Antibody mutations against a DUF7673 domain-containing protein

The surface covered by this antibody Fv took in the target's extended N-terminus, the sides of nearby helices and a loop from later in the chain. The target was a DUF7673 domain-containing protein from Gammaproteobacteria. All structures and outcomes here were computed rather than measured, and real binding may differ.

Target sequence: MEIIINHRELAASTCIPESMKETLAVALQYCLKVAVSQDTSGARVVAQGLLSAYNGQRFQFNVSDLALLDAVLCENLLDVFRLRHLGREPHMLILNGGAVFEHLALVWGLEGQRGES

Starting design: VH: QVQLVQSGAEVKKPGSSVKVSCKASGGSLINYLVGWVRQAPGQGLEWVGSVIFFFEAANYARKFQGRVTITADKSSNIAYMELTSLRFEDTAVYYCARTRDSDDDDLVIRNYIAFGVWGQGTTVTVSS VL: QSALTQPPSASGSPGQSVTISCTGTYNDVEDIDYVSWYQQHAGKVPKLMIFETNKRPSGVPDRFSGSKSGNTASLTVSGLQAEDEADYYCSSLDWSKERLVFGGGTKLTVL

Backbone model:
């Protein structure tokens, strides 16, 4: 599957420190790669986190589930949450991002869940 | 070694529709974006729209919004472009094109679109 | 309507270098995004020459190079040869409209 990410939207942001822009872009790419390509409990947690950043009313995330992630994956997911703190919705950085995130919801069966399972 | 083979030339009347097919051989389109690019006689390249095969997610140039439908048939490895309400200015060669290869076989994450494989083109002539 | 502006023509003698520009006209703040360059000989399908602004696909000679500065991308053809006579198009994403844009094209003539 091909995913096109708009790193320039991050680069153009005035609310994101210049030193963080590449780190946040890499983190989004890493989390998407894990959530799309792996079939692990960690990938499920990352998919839930991505979906909650995409649409927090439909998808809720249990913060305790961060303890299920290895250190690298956890750091990258926290950086995706930092995008939301800085006012950037992760799907808006992706060509047809809504379709990508709805695919994650479908594959993982996460509609309306609060980060369990 | 992937090749894109398009359907044959079409002669259409104004107000009618055309549907062009683009079949890949020697490789699957499932992990790629397929774009449709047209070229009117003596003119430059113009993007019509594209589809990401895996998601069956299409995006269209504003100029064509409402008149074009681009679809992906994942099982047959065929992309389609249908253009309706044809006008004389729609006379062009219509190309399908697939994004370039990647070292990854399942997932390609990029920040650009680059068409590395092109179909032979389909001439669509709108004439009364 | 192209948001990418190219000169309509360029020319050079064999062995010289020629540079074709591609300038974004829609962006008031940022540099031009990643650019692809396509070569099209008369009656032929387009061929990708440069992707990601400055990278060459396998099989493209290293005398084709890409660069950018500010809101302008450039294709440079060094050691110009007769077979380089073709139309050249730049292309880039316009993220504000989620669309791909082509420049108007440049006819390169080898004198």
């Amino acid at each position: 599957m091909e995913i096109i990410i708009n790193h320039r939207e991050l680069a153009a942001s005035t609310c994101i420190p210049e030193s963080m822009k590449e780190t946040l872009a890499v983190a989004l790419q890493y989390c998407l790669k894990v959530a799309v390509s792996q079939d692990t409990s960690g990938a499920r947690v990352v998919a839930q986190g991505l979906l909650s950043a995409y649409n927090g009313q439909r998808f809720q995330f249990n913060v305790s589930d961060l303890a299920l992630l290895d250190a690298v994956l956890c750091e990258n997911l926290l950086d995706v949450f930092r995008l939301r703190h800085l006012g950037r919705e992760p799907h808006m950085l992706i060509l047809n991002g809504g379709a990508v995130f709805e695919h994650l919801a479908l594959v993982w069966g996460l509609e309306g869940q609060r980060g369990e399972s | 070694q992937v090749q894109l083979v398009q359907s044959g030339a079409e002669v259409k009347k104004p107000g009618s529709s055309v549907k062009v097919s683009c079949k890949a051989s020697g490789g699957s389109l499932i992990n790629y974006l397929v774009g449709w690019v047209r070229q009117a006689p003596g003119q430059g390249l113009e993007w019509v729209g594209s589809v990401i095969f895996f998601f069956e997610a299409a995006n269209y140039a504003r100029k064509f919004q409402g008149r074009v439908t681009i679809t992906a048939d994942k099982s047959s490895n065929i992309a389609y472009m249908e253009l309706t309400s044809l006008r004389f200015e729609d006379t062009a060669v219509y190309y399908c094109a697939r994004t370039r290869d990647s070292d990854d076989d399942d997932l390609v994450i990029r920040n650009y679109i680059a068409f590395g494989v092109w179909g032979q083109g389909t001439t669509v002539t709108v004439s009364s | 309507q192209s948001a990418l502006t190219q000169p309509p023509s360029a020319s050079g003698s064999p062995g010289q270098s020629v540079t074709i520009s591609c300038t974004g006209t829609y962006n008031d703040v940022e540099d031009i995004d990643y650019v692809s360059w396509y070569q099209q000989h008369a009656g032929k399908v387009p061929k990708l020459m440069i992707f990601e602004t400055n990278k060459r696909p396998s099989g493209v000679p290293d005398r084709f190079s890409g660069s950018k500065s500010g809101n302008t991308a450039s294709l440079t053809v060094s050691g110009l040869q007769a077979e380089d006579e073709a139309d050249y198009y730049c292309s880039s994403l316009d993220w504000s409209k989620e669309r791909l844009v082509f420049g108007g094209g440049t006819k390169l003539t080898v004198l």

Binder residues carry H: for the heavy chain or L: for the light chain, and unprefixed residues belong to the target. Numbering runs sequentially along each chain, without an antibody numbering scheme.

The first design made the mutation H:F54I in CDR-H2, where the phenylalanine lay against Met1 and His103. It was predicted to engage the target far more strongly than the starting design, and was carried forward. The isoleucine touched Met1 and Val36, while neighboring H:Phe55 gained Val36, Leu104 and a backbone hydrogen bond to His103. Although some contacts elsewhere were lost, the smaller side chain probably let H:Phe55 settle further into this hydrophobic patch.

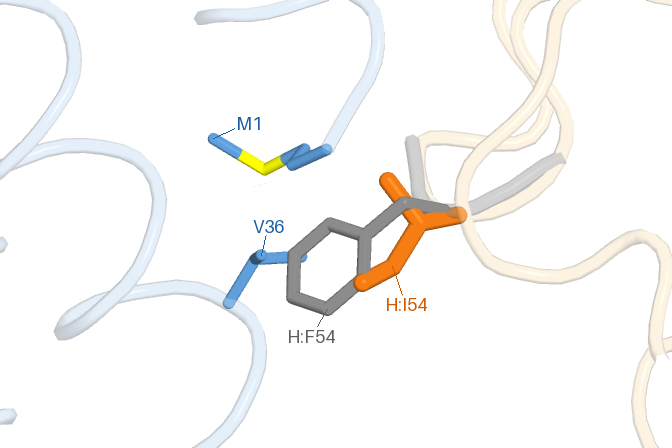
H:F54I beside Met1 and Val36, with the old binder overlaid on the new pose, the old side chain gray, the new one orange and target residues blue. Only one of the repeated predictions is pictured each time, with dashes for its possible hydrogen bonds; a bond that most other predictions lack is treated as absent in the text.

L:D31R reversed a charge in CDR-L1, where the aspartate formed a salt bridge with Arg8. The modelled grip was far looser than that of the best design so far. The arginine found no lasting partner, and CDR-H2 lost its Val36 contacts. Trading attraction to Arg8 for repulsion was the likely cause.

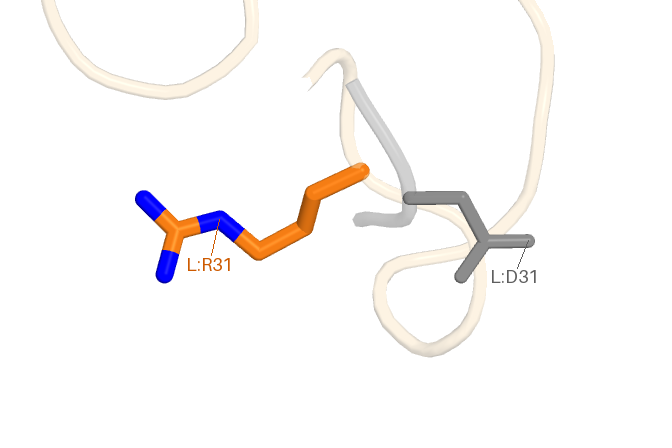
L:D31R with the old binder overlaid on the new pose and no target residue near enough to draw.

H:I109Y changed a CDR-H3 residue that rested against Ile5, Ala25 and Val26. The predicted verdict was a greatly impaired binder. Tyrosine kept Ile5 and Ala25 but exchanged Val26 for Glu22, and the pose shifted, separating H:Ile54 and H:Phe55 from Met1. The ring was probably too large for this nonpolar niche.

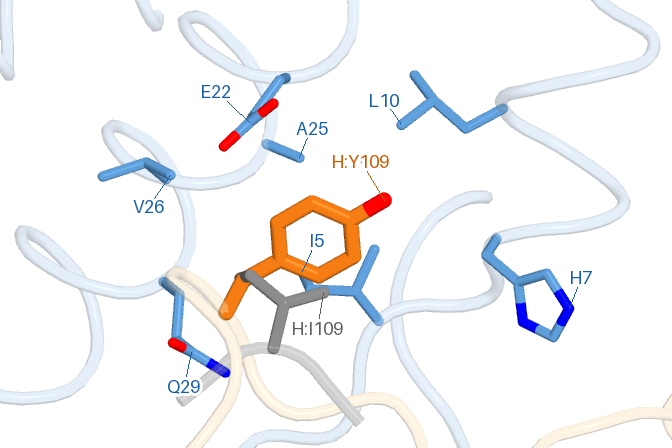
H:I109Y among Ile5, Glu22, Ala25, Val26 and neighboring target residues.

H:L33I altered a CDR-H1 leucine that only grazed Glu2. This design was expected to engage the target more strongly than the best design so far, and replaced it. The isoleucine lay against both Glu2 and Ile4, and H:Thr99 gained a hydrogen bond to Glu2. Branching nearer the backbone apparently fitted the target's N-terminal stretch better, with no added bulk.

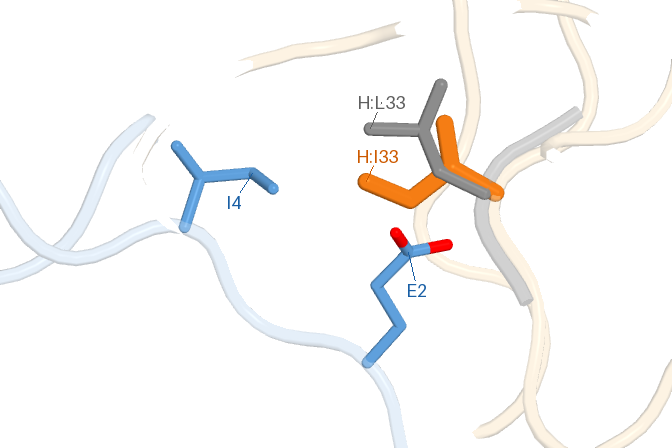
H:L33I beside Glu2 and Ile4.

H:I54S put a small polar side chain in place of the isoleucine touching Met1 and Val36. The computed grip was much looser than before. Serine scarcely reached Met1, Val36 or His103, and H:Ala57 lost its backbone hydrogen bond to Asn96. Together with the phenylalanine result, this suggested that the site wanted a hydrophobic side chain of intermediate size.

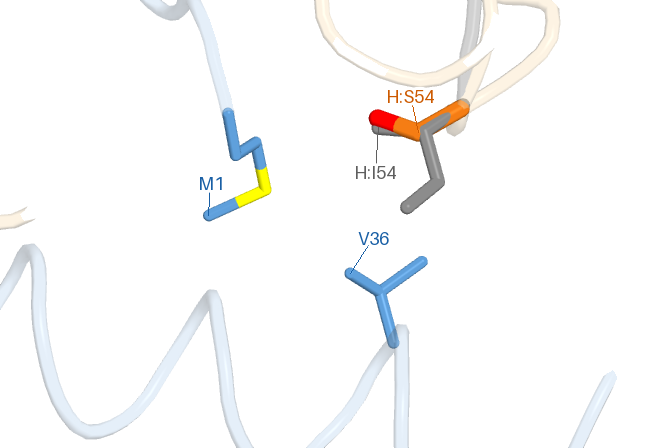
H:I54S beside Met1 and Val36.

L:R99T replaced a CDR-L3 arginine that had no consistent contact with the target. The prediction was an improved binder, and the mutation joined H:F54I and H:L33I in the best design so far. Threonine made no lasting contact either, but adjacent L:Glu98 gained a hydrogen bond to the Asn96 backbone, while L:Asp33 lost some packing against Arg8. The benefit seemed indirect, perhaps because removing the positive charge freed the glutamate.

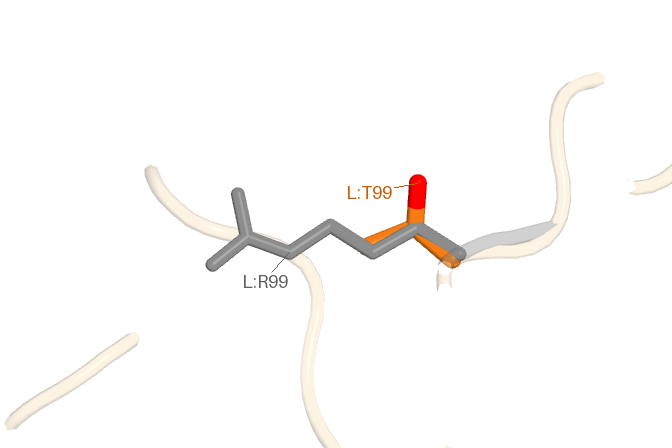
L:R99T, with no target residue near enough to draw.

H:A57S added a hydroxyl to a CDR-H2 alanine that touched Ala99 and Val100 and hydrogen-bonded to Asn96 through its backbone. The design was predicted to engage the target far more weakly than the best design so far. Serine and H:Asn59 both hydrogen-bonded to Asn96, but the packing against Ala99 and Val100 disappeared, and H:Phe55 lost Leu32 and its bond to His103. The polar contacts apparently could not compensate for disturbing a snug nonpolar fit.

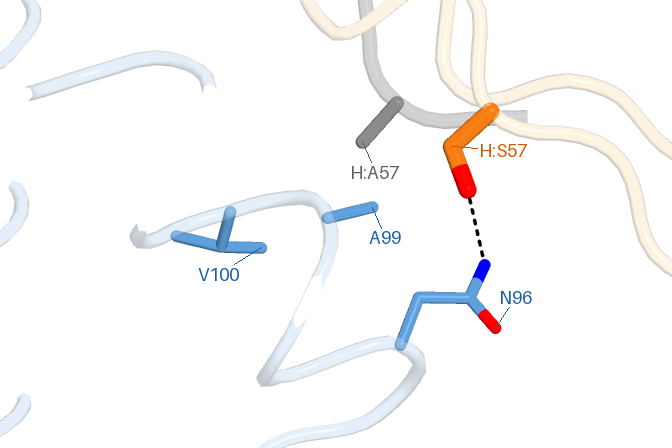
H:A57S beside Asn96, Ala99 and Val100.

H:F55L removed a ring that contacted Met1, Ile3, Leu32, Val36, Val100, His103 and Leu104. The modelled grip was looser than before. Leucine kept Met1, Val100 and His103 and added Ala99, but lost the rest, along with the backbone hydrogen bond to His103. It was probably too small to fill the pocket, despite being suitably hydrophobic.

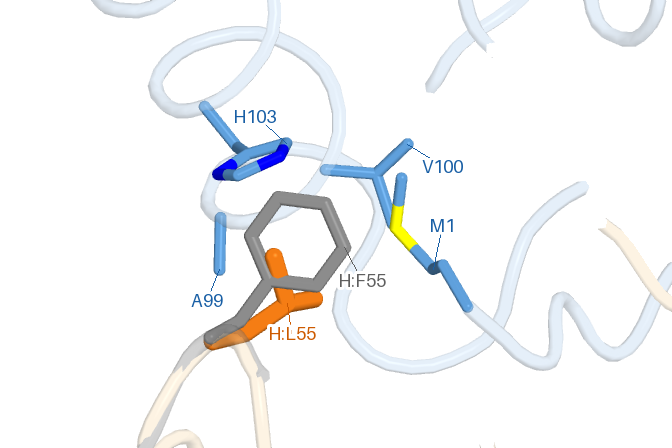
H:F55L beside Met1, Ala99, Val100 and His103, with the old binder overlaid on the new pose.

H:D106L changed a CDR-H3 aspartate that formed a salt bridge with Lys33 and a backbone hydrogen bond to Gln29. The computed verdict was a much poorer binder. Leucine made neither interaction and merely brushed Met1 and Lys33. A charge pair had apparently been given up for almost no hydrophobic burial.

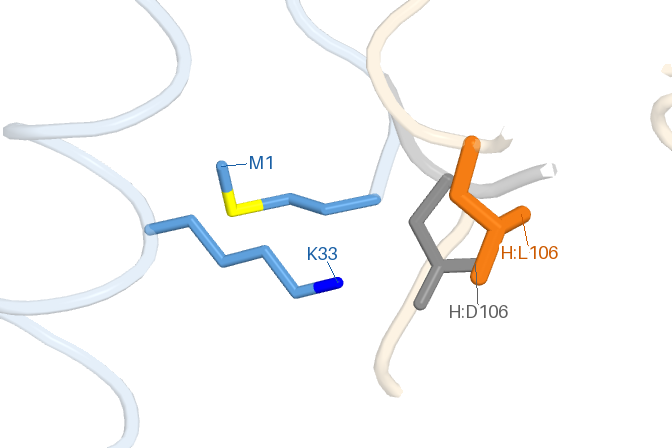
H:D106L beside Met1 and Lys33.

L:E98Y replaced the CDR-L3 glutamate that touched Leu95 and hydrogen-bonded to the Asn96 backbone. Predicted engagement was far weaker than for the best design so far. Tyrosine kept the Leu95 contact but not the hydrogen bond, and both the L:Leu93 contact with Leu95 and the H:Asp106 salt bridge were lost. The ring probably could not reproduce the carboxylate's hold on this target loop.

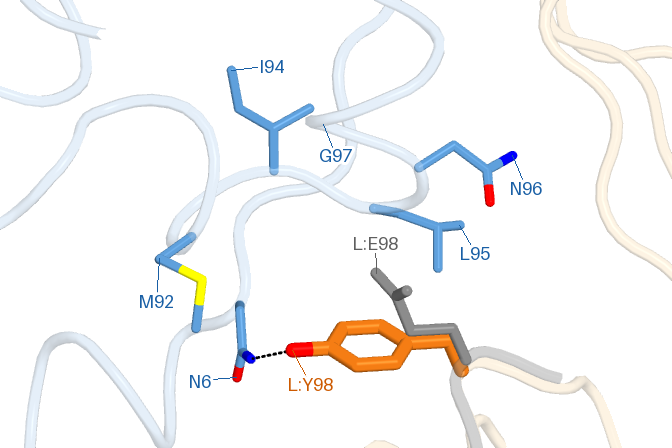
L:E98Y beside Leu95, Asn96 and neighboring target residues.

L:W95Y exchanged aromatics in CDR-L3, where tryptophan spanned Ile4, Ile5, Asn6 and Leu95. The expected grip was far looser than before. Tyrosine lay against Asn6, His7 and Arg8 instead, and in CDR-H3 the contacts of H:Leu107 and the Lys33 salt bridge were lost. The broader indole seemed necessary to bridge the hydrophobic residues of two separate target segments.

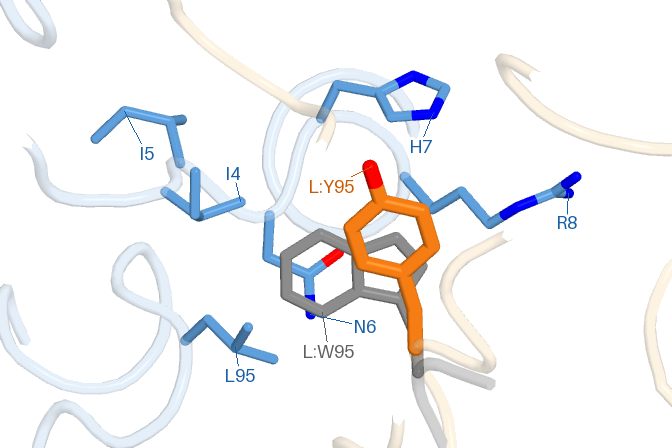
L:W95Y among Ile4, Ile5, Asn6, His7, Arg8 and Leu95.

H:N31D introduced a charge in CDR-H1, where asparagine touched Met1 and hydrogen-bonded to the backbones of Met1 and Glu2. The prediction was a roughly equivalent binder, and the mutation was not kept. Aspartate made the same contacts, although H:Leu107 lost touch with Gln29. The two similarly shaped side chains probably served equally well against the target's backbone.

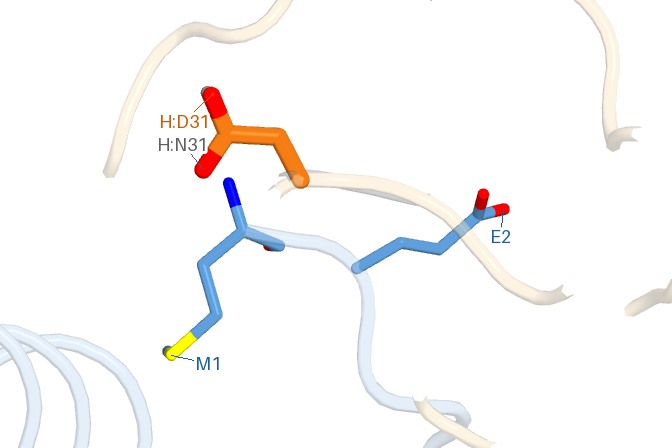
H:N31D beside Met1 and Glu2.

L:D33E lengthened a CDR-L1 aspartate that hydrogen-bonded to His7 and formed a salt bridge with Arg8. The design was predicted to engage the target less strongly than the best design so far. Glutamate kept the salt bridge and lay against Arg8, but both it and L:Tyr34 lost contact with His7. The shorter acid apparently had the reach to serve both target residues at once.

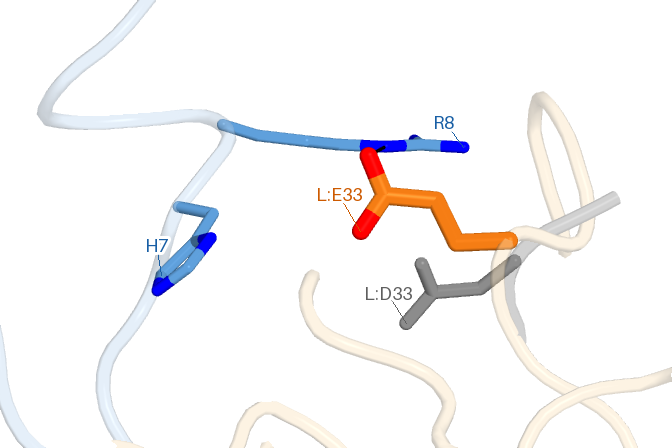
L:D33E beside His7 and Arg8.

H:V108G removed the side chain of a CDR-H3 valine whose backbone hydrogen-bonded to Gln29. The modelled grip was much looser than before. Glycine hardly met Gln29, H:Phe55 lost Met1 and Leu104, and H:Asn31 lost its bond to the Met1 backbone. Since the valine's own contact had been through its backbone, its side chain may have mattered by restraining the loop's shape.

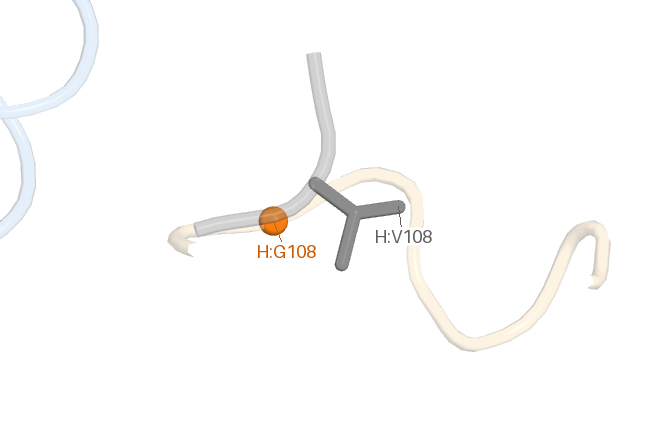
H:V108G, with no target residue near enough to draw.

H:I33R placed a long, charged side chain where isoleucine lay against Glu2 and Ile4. The predicted verdict was a severely impaired binder. Rather than pairing with Glu2, the arginine hydrogen-bonded to Asn96, while H:Ile54 lost Met1 and Val36 and H:Phe55 lost Leu32. It was probably too long and polar for the site, so a nearby opposite charge was no guarantee of a salt bridge.

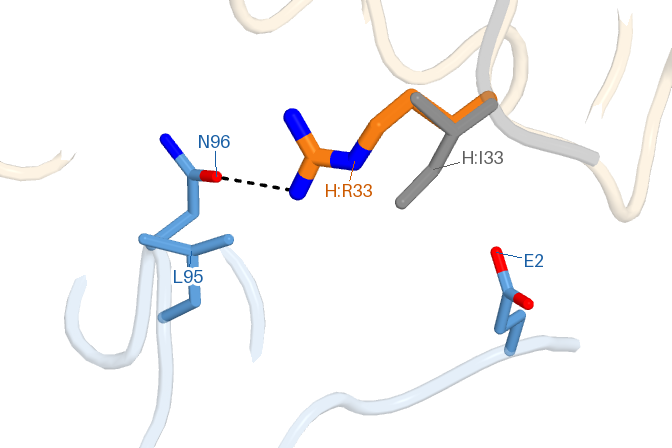
H:I33R near Glu2, Leu95 and Asn96, with the old binder overlaid on the new pose.

The best design overall carried H:F54I, H:L33I and L:R99T. It was predicted to bind far better than the starting design, with a confidently modelled interface.

Final design: VH: QVQLVQSGAEVKKPGSSVKVSCKASGGSLINYIVGWVRQAPGQGLEWVGSVIFIFEAANYARKFQGRVTITADKSSNIAYMELTSLRFEDTAVYYCARTRDSDDDDLVIRNYIAFGVWGQGTTVTVSS VL: QSALTQPPSASGSPGQSVTISCTGTYNDVEDIDYVSWYQQHAGKVPKLMIFETNKRPSGVPDRFSGSKSGNTASLTVSGLQAEDEADYYCSSLDWSKETLVFGGGTKLTVL

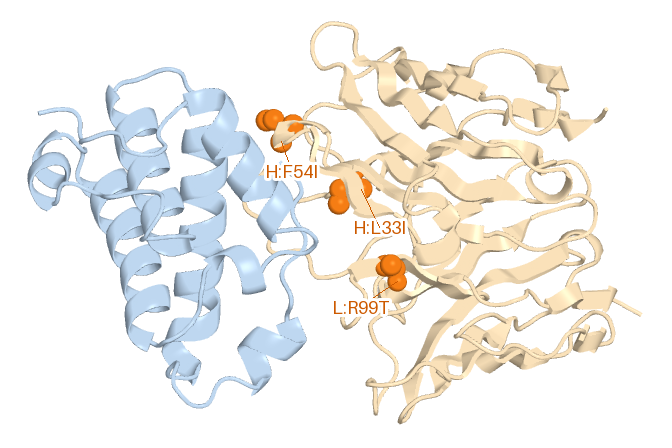
The final complex, with the target pale blue, the binder pale orange and the side chains that differ from the start shown as orange spheres.

Against this target, the predictions favored closely sized hydrophobic side chains at the main packing sites. Phenylalanine at H:55 filled the pocket around Met1, Leu32, Val36 and Leu104, flanked by isoleucine at H:54 and alanine at H:57. Isoleucine suited both H:33, against Glu2 and Ile4, and H:109, against Ile5, Ala25 and Val26. Tryptophan at L:95 linked the N-terminal stretch to Leu95, and valine at H:108 probably steadied CDR-H3.

Among polar contacts, the predictions favored aspartates at L:31 and L:33 facing Arg8, aspartate at H:106 facing Lys33, and glutamate at L:98 beside Asn96. Threonine was preferred to arginine at L:99, while H:31 accepted asparagine or aspartate. H:Arg110 formed a salt bridge with Glu2 but was never varied. The changes to avoid were positive charge near Arg8, aromatic bulk at H:54, H:109 or L:98, smaller side chains at H:55, H:108 or L:95, a longer acid at L:33, and polar replacements at H:33, H:54 or H:57.